# Nanobody variants against a phage tail tape measure protein

The target is a phage tail tape measure protein from Hyphomicrobiales.

Target sequence: MAFSFDINGTVNALVSAIQKQAKQGWTTISTLVAQQAKMMAQQAAWIAESSVAGALKNDAVLQHLFVDQLADSVRNLAADIAALTILTIEKVWNAAVNVLWTAINKVLSSASMGILALPAL

Starting nanobody, with each chain numbered sequentially as shown: QVQLQESGGGLVQPGGSLRLSCAASGFTFSYATIGWVRQAPGEGREWVSAIMGGGDTWLYADSVKGRFTIARDNVKNTLYLLMDSLKSDDTAVYYCARIHNGRMLSVESVDYWGQGTQVTVSS

Co-folded model of the target and the binder:
Amino acid sequence: MAFSFDINGTVNALVSAIQKQAKQGWTTISTLVAQQAKMMAQQAAWIAESSVAGALKNDAVLQHLFVDQLADSVRNLAADIAALTILTIEKVWNAAVNVLWTAINKVLSSASMGILALPAL
Amino acid sequence: QVQLQESGGGLVQPGGSLRLSCAASGFTFSYATIGWVRQAPGEGREWVSAIMGGGDTWLYADSVKGRFTIARDNVKNTLYLLMDSLKSDDTAVYYCARIHNGRMLSVESVDYWGQGTQVTVSS
């Protein structure tokens, strides 16, 4: 096994990063965040592992499509959280994107495949 | 307005060391994915090293691993390339380059280039 994505570590890091921002508002969003963190970590894992040794390895167009879909998932989560708390879309976006892209890039860089730049909100 | 300004190039002997600097302005440096691209005489441009914005993930070309170190200073908005054990094959113009948000590292994904700084390794 050459390279694997740490799904559980990424879920925990996502939850922790958003919880740190939310403070008193955490109870309102905790179930939403837990469910979405799991889904997004699985998306990130698939992107990272498929880029190294799967369907995306030699298909930059398809890779870009799935990377954009993950970014859209984060935008949707940020909008949902901002509607339910005093958090801004930007604070949620920054927290989640940094965790997800760091996790993806640990896999890509370990495989000498490159670096995926952070997306714009 | 985005600016990337390289400095620190020069003439060195084989085995020597140099430190390249890239002063950045006009954008949020700490979130940018940024690195160094070099172009040897008569050759295409190739990535040497890059560092992800917002994190501590980096990449080196196989030809420079163990000899070059990339670093960023988010307080001074400056990217560095520390080059040790230089070889004649390292002779090139070195560009500071920023990657378009959301893109994989490639020459085609660069959205801003610096002017370049010449590194010449010869005896």
């Amino acid at each position: 096994m050459a390279f694997s994505f740490d799904i559980n570590g990424t879920v925990n890091a996502l939850v922790s990063a958003i919880q740190k921002q939310a403070k008193q508002g955490w109870t309102t969003i905790s179930t939403l965040v837990a469910q979405q963190a799991k889904m997004m970590a699985q998306q990130a894992a698939w992107i990272a592992e498929s880029s190294v040794a799967g369907a995306l390895k030699n298909d930059a167009v398809l890779q870009h499509l799935f990377v954009d879909q993950l970014a859209d998932s984060v935008r949707n989560l940020a909008a949902d959280i901002a509607a339910l708390t005093i958090l801004t879309i930007e604070k949620v976006w920054n927290a989640a994107v940094n965790v997800l892209w760091t996790a993806i890039n640990k896999v890509l860089s370990s495989a000498s495949m490159g670096i995926l730049a952070l997306p714009a909100l | 307005q985005v600016q990337l300004q390289e400095s620190g190039g020069g003439l060195v002997q084989p085995g020597g060391s140099l430190r390249l600097s890239c002063a950045a302005s006009g954008f949020t440096f700490s979130y940018a994915t940024i690195g160094w691209v070099r172009q040897a005489p008569g050759e295409g441009r190739e990535w040497v090293s890059a560092i992800m914005g917002g994190g501590d993930t980096w990449l080196y070309a196989d030809s420079v691993k163990g000899r070059f170190t990339i670093a960023r200073d988010n307080v001074k908005n400056t990217l560095y390339l520390l080059m040790d054990s230089l070889k004649s094959d390292d002779t090139a113009v070195y560009y500071c380059a920023r990657i378009h948000n959301g893109r994989m590292l490639s020459v085609e994904s660069v959205d801003y280039w610096g002017q370049g700084t010449q590194v010449t390794v010869s005896s």

All structures and effects on binding here are computed predictions, not measurements.

## R103F

Problem: In the binder's CDR3 loop, R103 rests against target H64 and shares a backbone hydrogen bond with target A117. Would the R103F variant lose grip on the target?

Solution: Yes, its predicted grip loosens, so the starting design stays. No reliable binding pose emerges. Phenylalanine could make the same backbone bond, which suggests that arginine's flexible, charged side chain matters too.

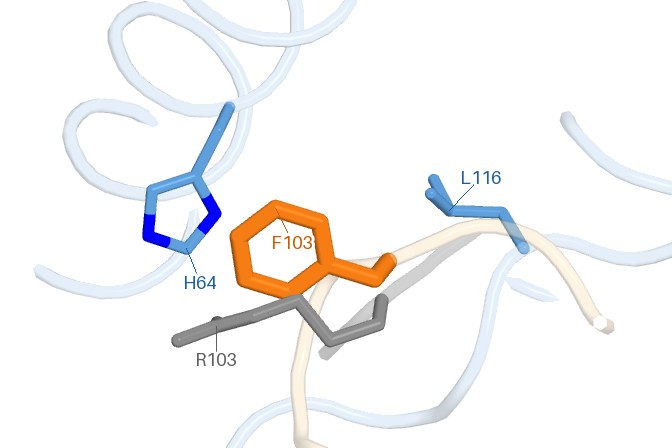
R103F near target H64 and L116, with the old side chain gray, the new one orange and target residues blue. Only one of the repeated predictions is pictured each time, with dashes for its possible hydrogen bonds; the text follows the consensus of the predictions, so the two can differ.

## L105F

Problem: Binder L105, in CDR3, lies against target I115, and their backbones are hydrogen-bonded. Could L105F boost affinity?

Solution: No, it is predicted to reduce binding, and leucine stays. The variant cannot be placed on the target with confidence. A rigid ring may fit poorly where the backbones run so close.

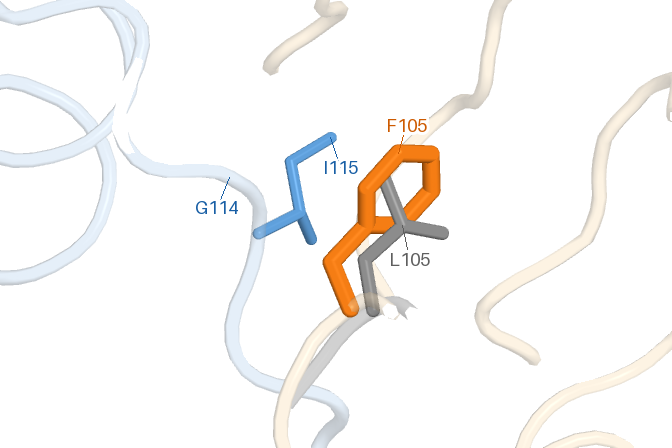
L105F laid onto the earlier design's pose, beside target G114 and I115.

## H100K

Problem: Binder H100, in CDR3, only grazes target A117. Report the expected binding of H100K relative to the best design so far.

Solution: Predicted binding improves, and H100K is carried forward. Lysine also just grazes A117, so the contacts do not explain the gain.

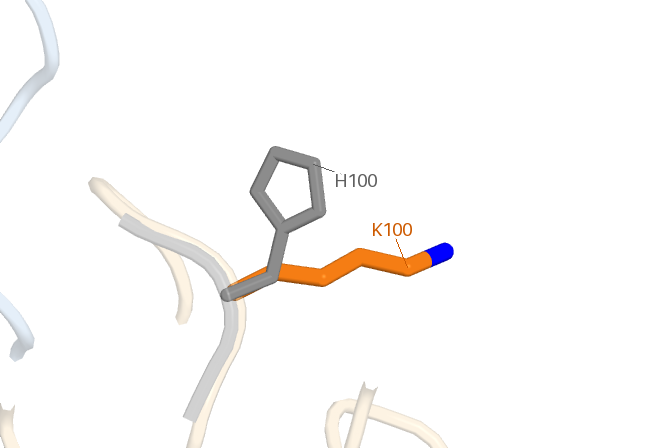
H100K, with no target residue close enough to be drawn.

## K100N

Problem: K100N replaces that binder lysine, in marginal contact with target A117, with a shorter, neutral amide. Is this variant a stronger binder?

Solution: No, it is predicted to be weaker, so lysine stays. Asparagine still skims A117, and binder M52 gains contact with target L118. Neither accounts for the loss; lysine's length or charge may help indirectly.

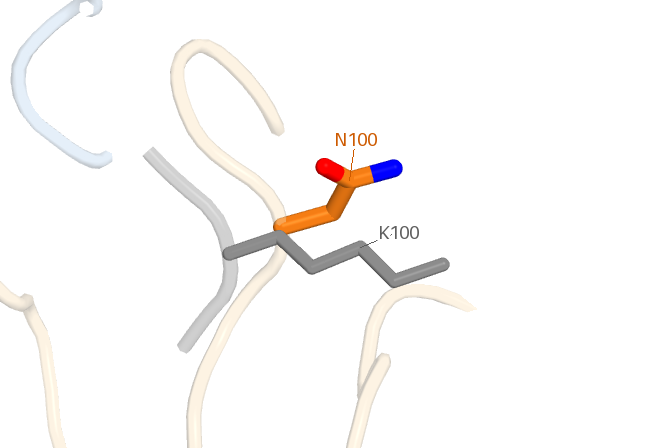
K100N, with no target residue within drawing range.

## R103S

Problem: R103S shortens the binder arginine that touches target H64 and pairs with the backbone of target A117. Would the variant lose grip?

Solution: Yes, its modelled grip loosens greatly, and arginine is kept. There is no dependable pose to inspect, but serine may be too short to reach H64. That would fit a larger loss than with bulky phenylalanine.

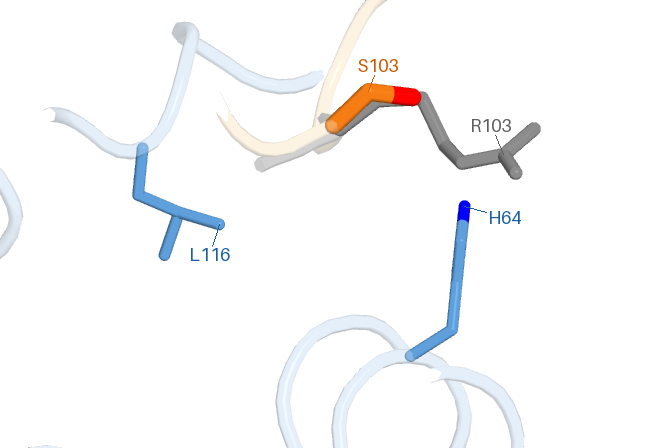
R103S beside target H64 and L116.

## M52F

Problem: Binder M52, in CDR2, nestles among target helix residues W101, T102 and N105 and strand residue I115. Could M52F boost affinity?

Solution: No, predicted binding falls sharply, and methionine stays. The new contacts are uncertain. Both residues are hydrophobic, so shape is the likely issue: methionine can bend between helix and strand where a flat ring may not fit.

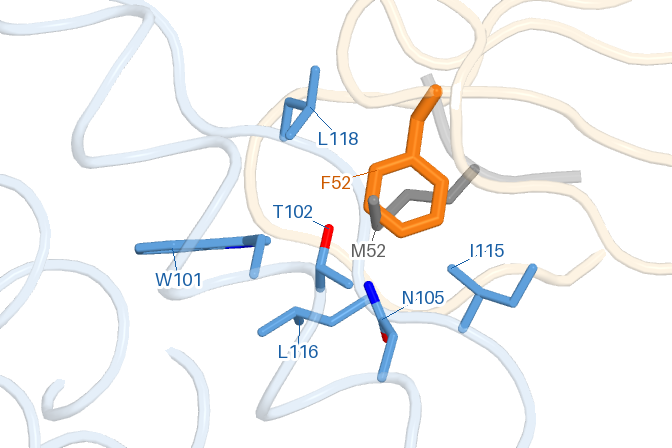
M52F among target W101, T102, N105 and I115.

## Y31H

Problem: Binder Y31, in CDR1, leans on target L118 and hydrogen-bonds to target W93 and the P119 backbone. How is Y31H expected to compare with the best design so far?

Solution: Binding is predicted to be impaired, so tyrosine remains. No trustworthy pose results. Histidine can form hydrogen bonds, but probably cannot reach as far as tyrosine's hydroxyl.

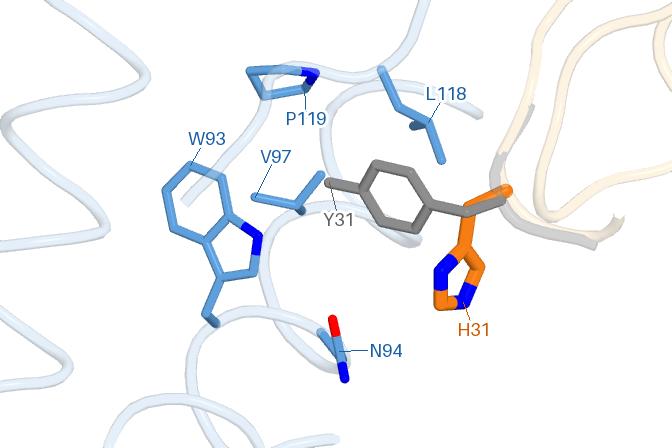
Y31H near target W93, L118 and P119.

## Y31F

Problem: Y31F keeps the binder ring that meets target L118 and removes the hydroxyl that bonds to target W93 and P119. Is this variant a stronger binder?

Solution: No, it is modelled as weaker and is set aside. Its position on the target is unresolved, but because only the hydroxyl differs, those hydrogen bonds probably matter.

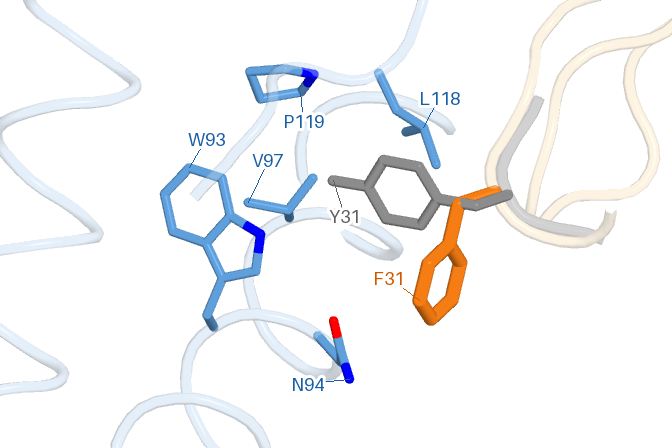
Y31F with target W93, V97, L118 and P119.

## G54R

Problem: Binder G54, in CDR2, lightly brushes target N98 and L118. Would the G54R variant lose grip?

Solution: Yes, its predicted grip is far looser, and glycine stays. No convincing pose is found. Arginine may lack room here, or the loop may need a backbone shape that favors glycine.

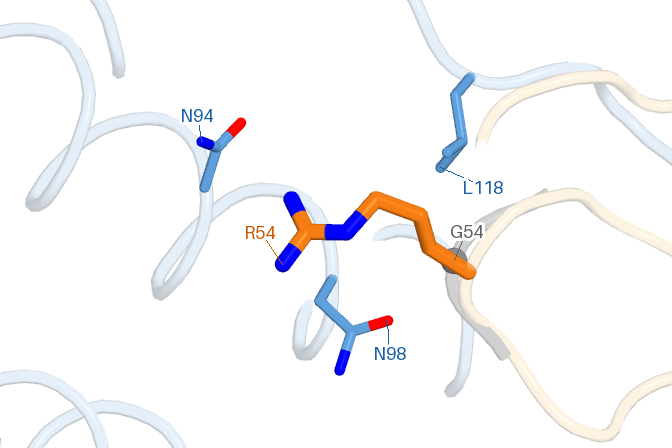
G54R near target N94, N98 and L118.

## R103N

Problem: R103N puts a compact amide in place of the binder arginine that contacts target H64 and the A117 backbone. Could it boost affinity?

Solution: No, computed binding drops steeply, and arginine is retained. Again the pose is unreliable. As with serine, polarity alone seems a poor substitute for arginine's reach and charge.

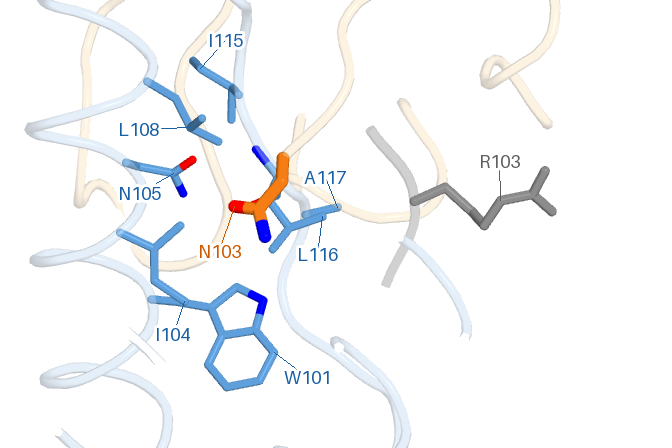
R103N laid onto the earlier design's pose, with target residues including W101, L108, L116 and A117.

## W58T

Problem: Binder W58, in CDR2, makes only glancing contact with target S109 and I115. Report the expected binding of W58T relative to the best design so far.

Solution: Predicted binding improves greatly, and W58T joins H100K. Threonine touches the same residues just as lightly, while neighboring binder L59 gains contact with target S112. A smaller, strand-favoring residue may let this stretch settle better against the target.

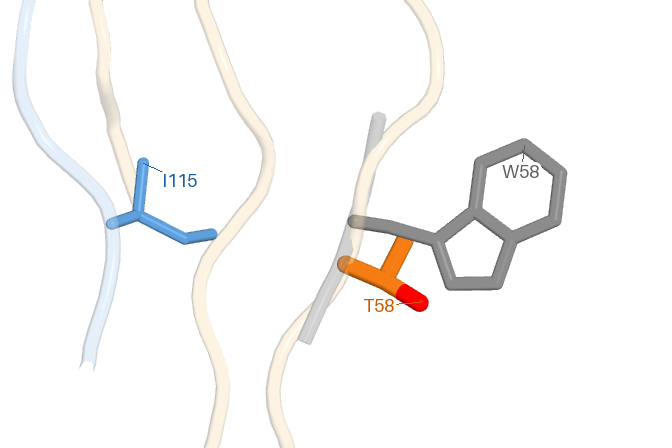
W58T beside target I115.

## Y31V

Problem: Binder Y31 now lies against target L118 and P119, still hydrogen-bonding to W93 and the P119 backbone. Is the Y31V variant a stronger binder?

Solution: No, it is predicted to be much weaker, so tyrosine stays. Valine makes neither bond and scarcely reaches L118. Binder L59 and framework residue K65 lose their contacts with target S112, and binder M104 trades target I115 for L116. Removing both ring and hydroxyl seems to unsettle even distant contacts.

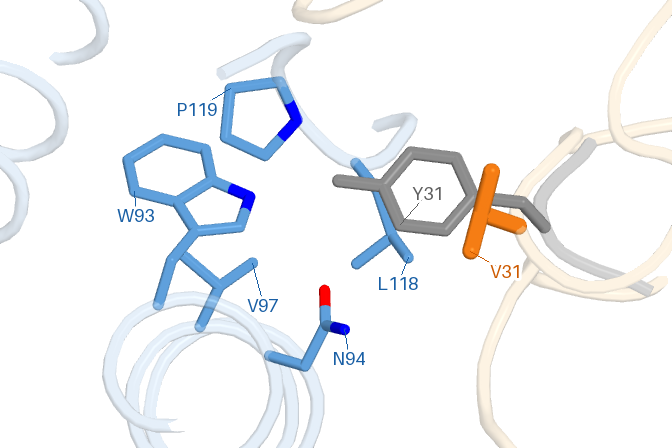
Y31V near target W93, L118 and P119.

## T33I

Problem: Binder T33, in CDR1, sits against target A117. Would the T33I variant lose grip?

Solution: Yes, its computed grip loosens severely, and threonine is kept. The variant has no well-defined pose. Isoleucine is also branched, but it is larger and lacks the hydroxyl, so crowding or lost polarity could be responsible.

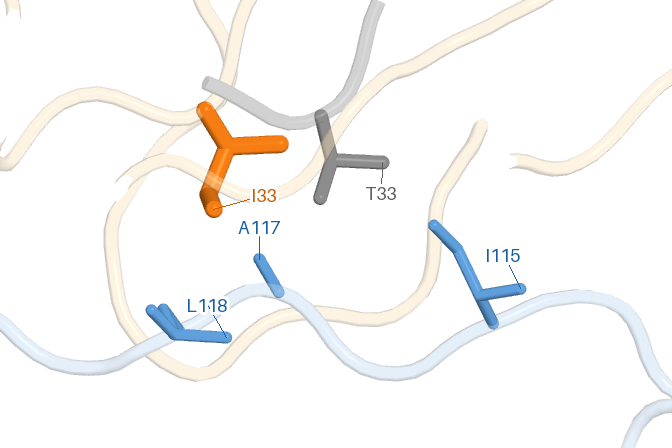
T33I beside target I115, A117 and L118.

## L105I

Problem: In the best design so far, binder L105 holds target I115 through a backbone hydrogen bond. Could L105I boost affinity?

Solution: No, predicted binding is greatly reduced, and leucine stays. Isoleucine keeps the bond, and both it and binder T57 gain packing against I115, so the contacts leave the loss unexplained. Together with L105F, this suggests that leucine's particular shape matters.

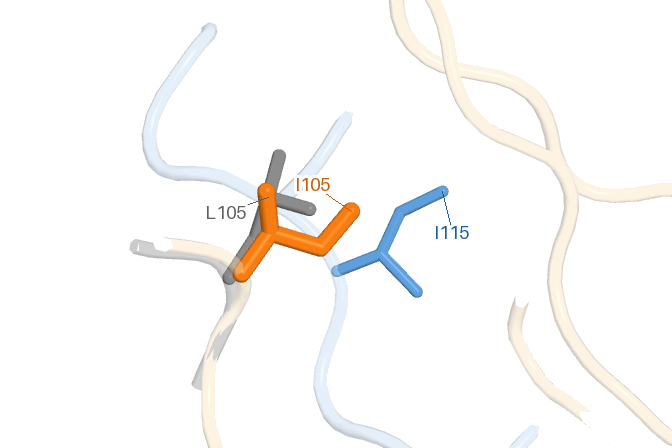
L105I next to target I115.

## G54D

Problem: The backbone of binder G54 now hydrogen-bonds to target N98. How is G54D expected to compare with the best design so far?

Solution: Modelled binding is severely impaired, so glycine remains. Aspartate loses that bond and only brushes target T102. Binder Y31 loses its hold on target W93, L118 and the P119 backbone. Binder T33 gains a hydrogen bond to the target L118 backbone, and binder M52 and T57 pick up target L118 and I115 respectively, apparently without compensating. With both charges faring poorly, this position may have little room for a side chain.

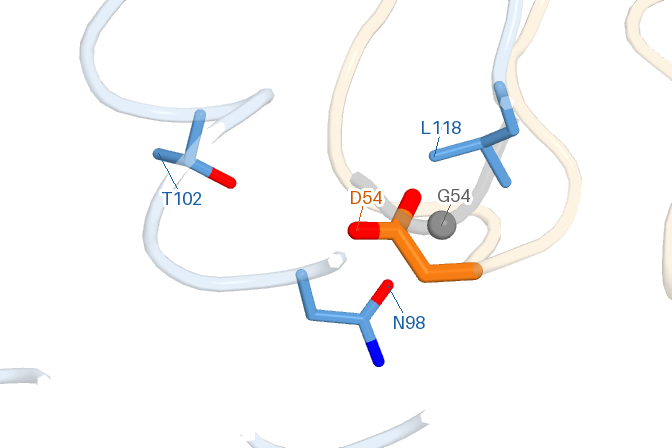
G54D among target N98, T102 and L118.

## N101L

Problem: Binder N101, in CDR3, rests on target P119 and A120. Is the N101L variant a stronger binder?

Solution: Yes, it is predicted to be stronger, and the mutation is kept. Leucine touches the same residues. Proline and alanine have nonpolar side chains, so a hydrophobic partner plausibly suits them better than an amide.

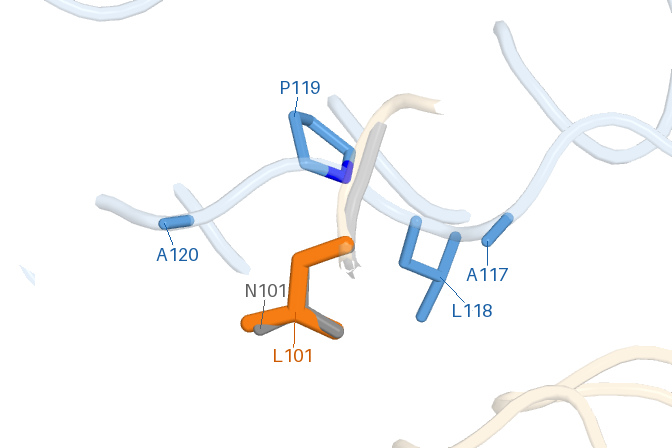
N101L beside target A117, L118, P119 and A120.

## H100K + W58T + N101L

The best design overall carries H100K + W58T + N101L and is predicted, with a confidently modelled interface, to bind far better than the start.

Final sequence: QVQLQESGGGLVQPGGSLRLSCAASGFTFSYATIGWVRQAPGEGREWVSAIMGGGDTTLYADSVKGRFTIARDNVKNTLYLLMDSLKSDDTAVYYCARIKLGRMLSVESVDYWGQGTQVTVSS

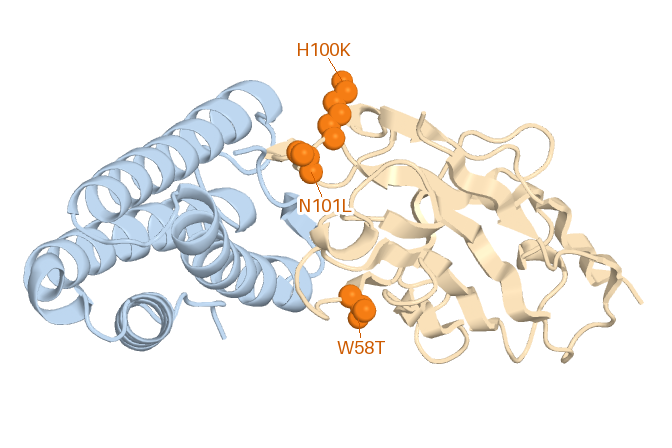
The final complex, with the target pale blue, the binder pale orange and side chains that differ from the start as orange spheres.

## What this target wants from a binder

The predictions favor a CDR3 that pairs with the target's backbone: binder G102, R103 and L105 hydrogen-bond along target I115, A117 and L118, while binder I99 and M104 add hydrophobic packing. Among the residues tried in this loop, they prefer lysine at 100, nonpolar leucine at 101, long, charged arginine at 103 and leucine at 105.

Elsewhere on the binder, they favor tyrosine's ring and hydroxyl at 31, small threonine at 33, flexible methionine at 52 and glycine at 54. Threonine is preferred to bulky tryptophan at 58, with binder L59 and K65 engaging target S112.

The changes to avoid, by these predictions, are aromatic rings at binder positions 52, 103 and 105, isoleucine at 33 or 105, short polar residues at 103, charged side chains at 54, and loss of the tyrosine at 31.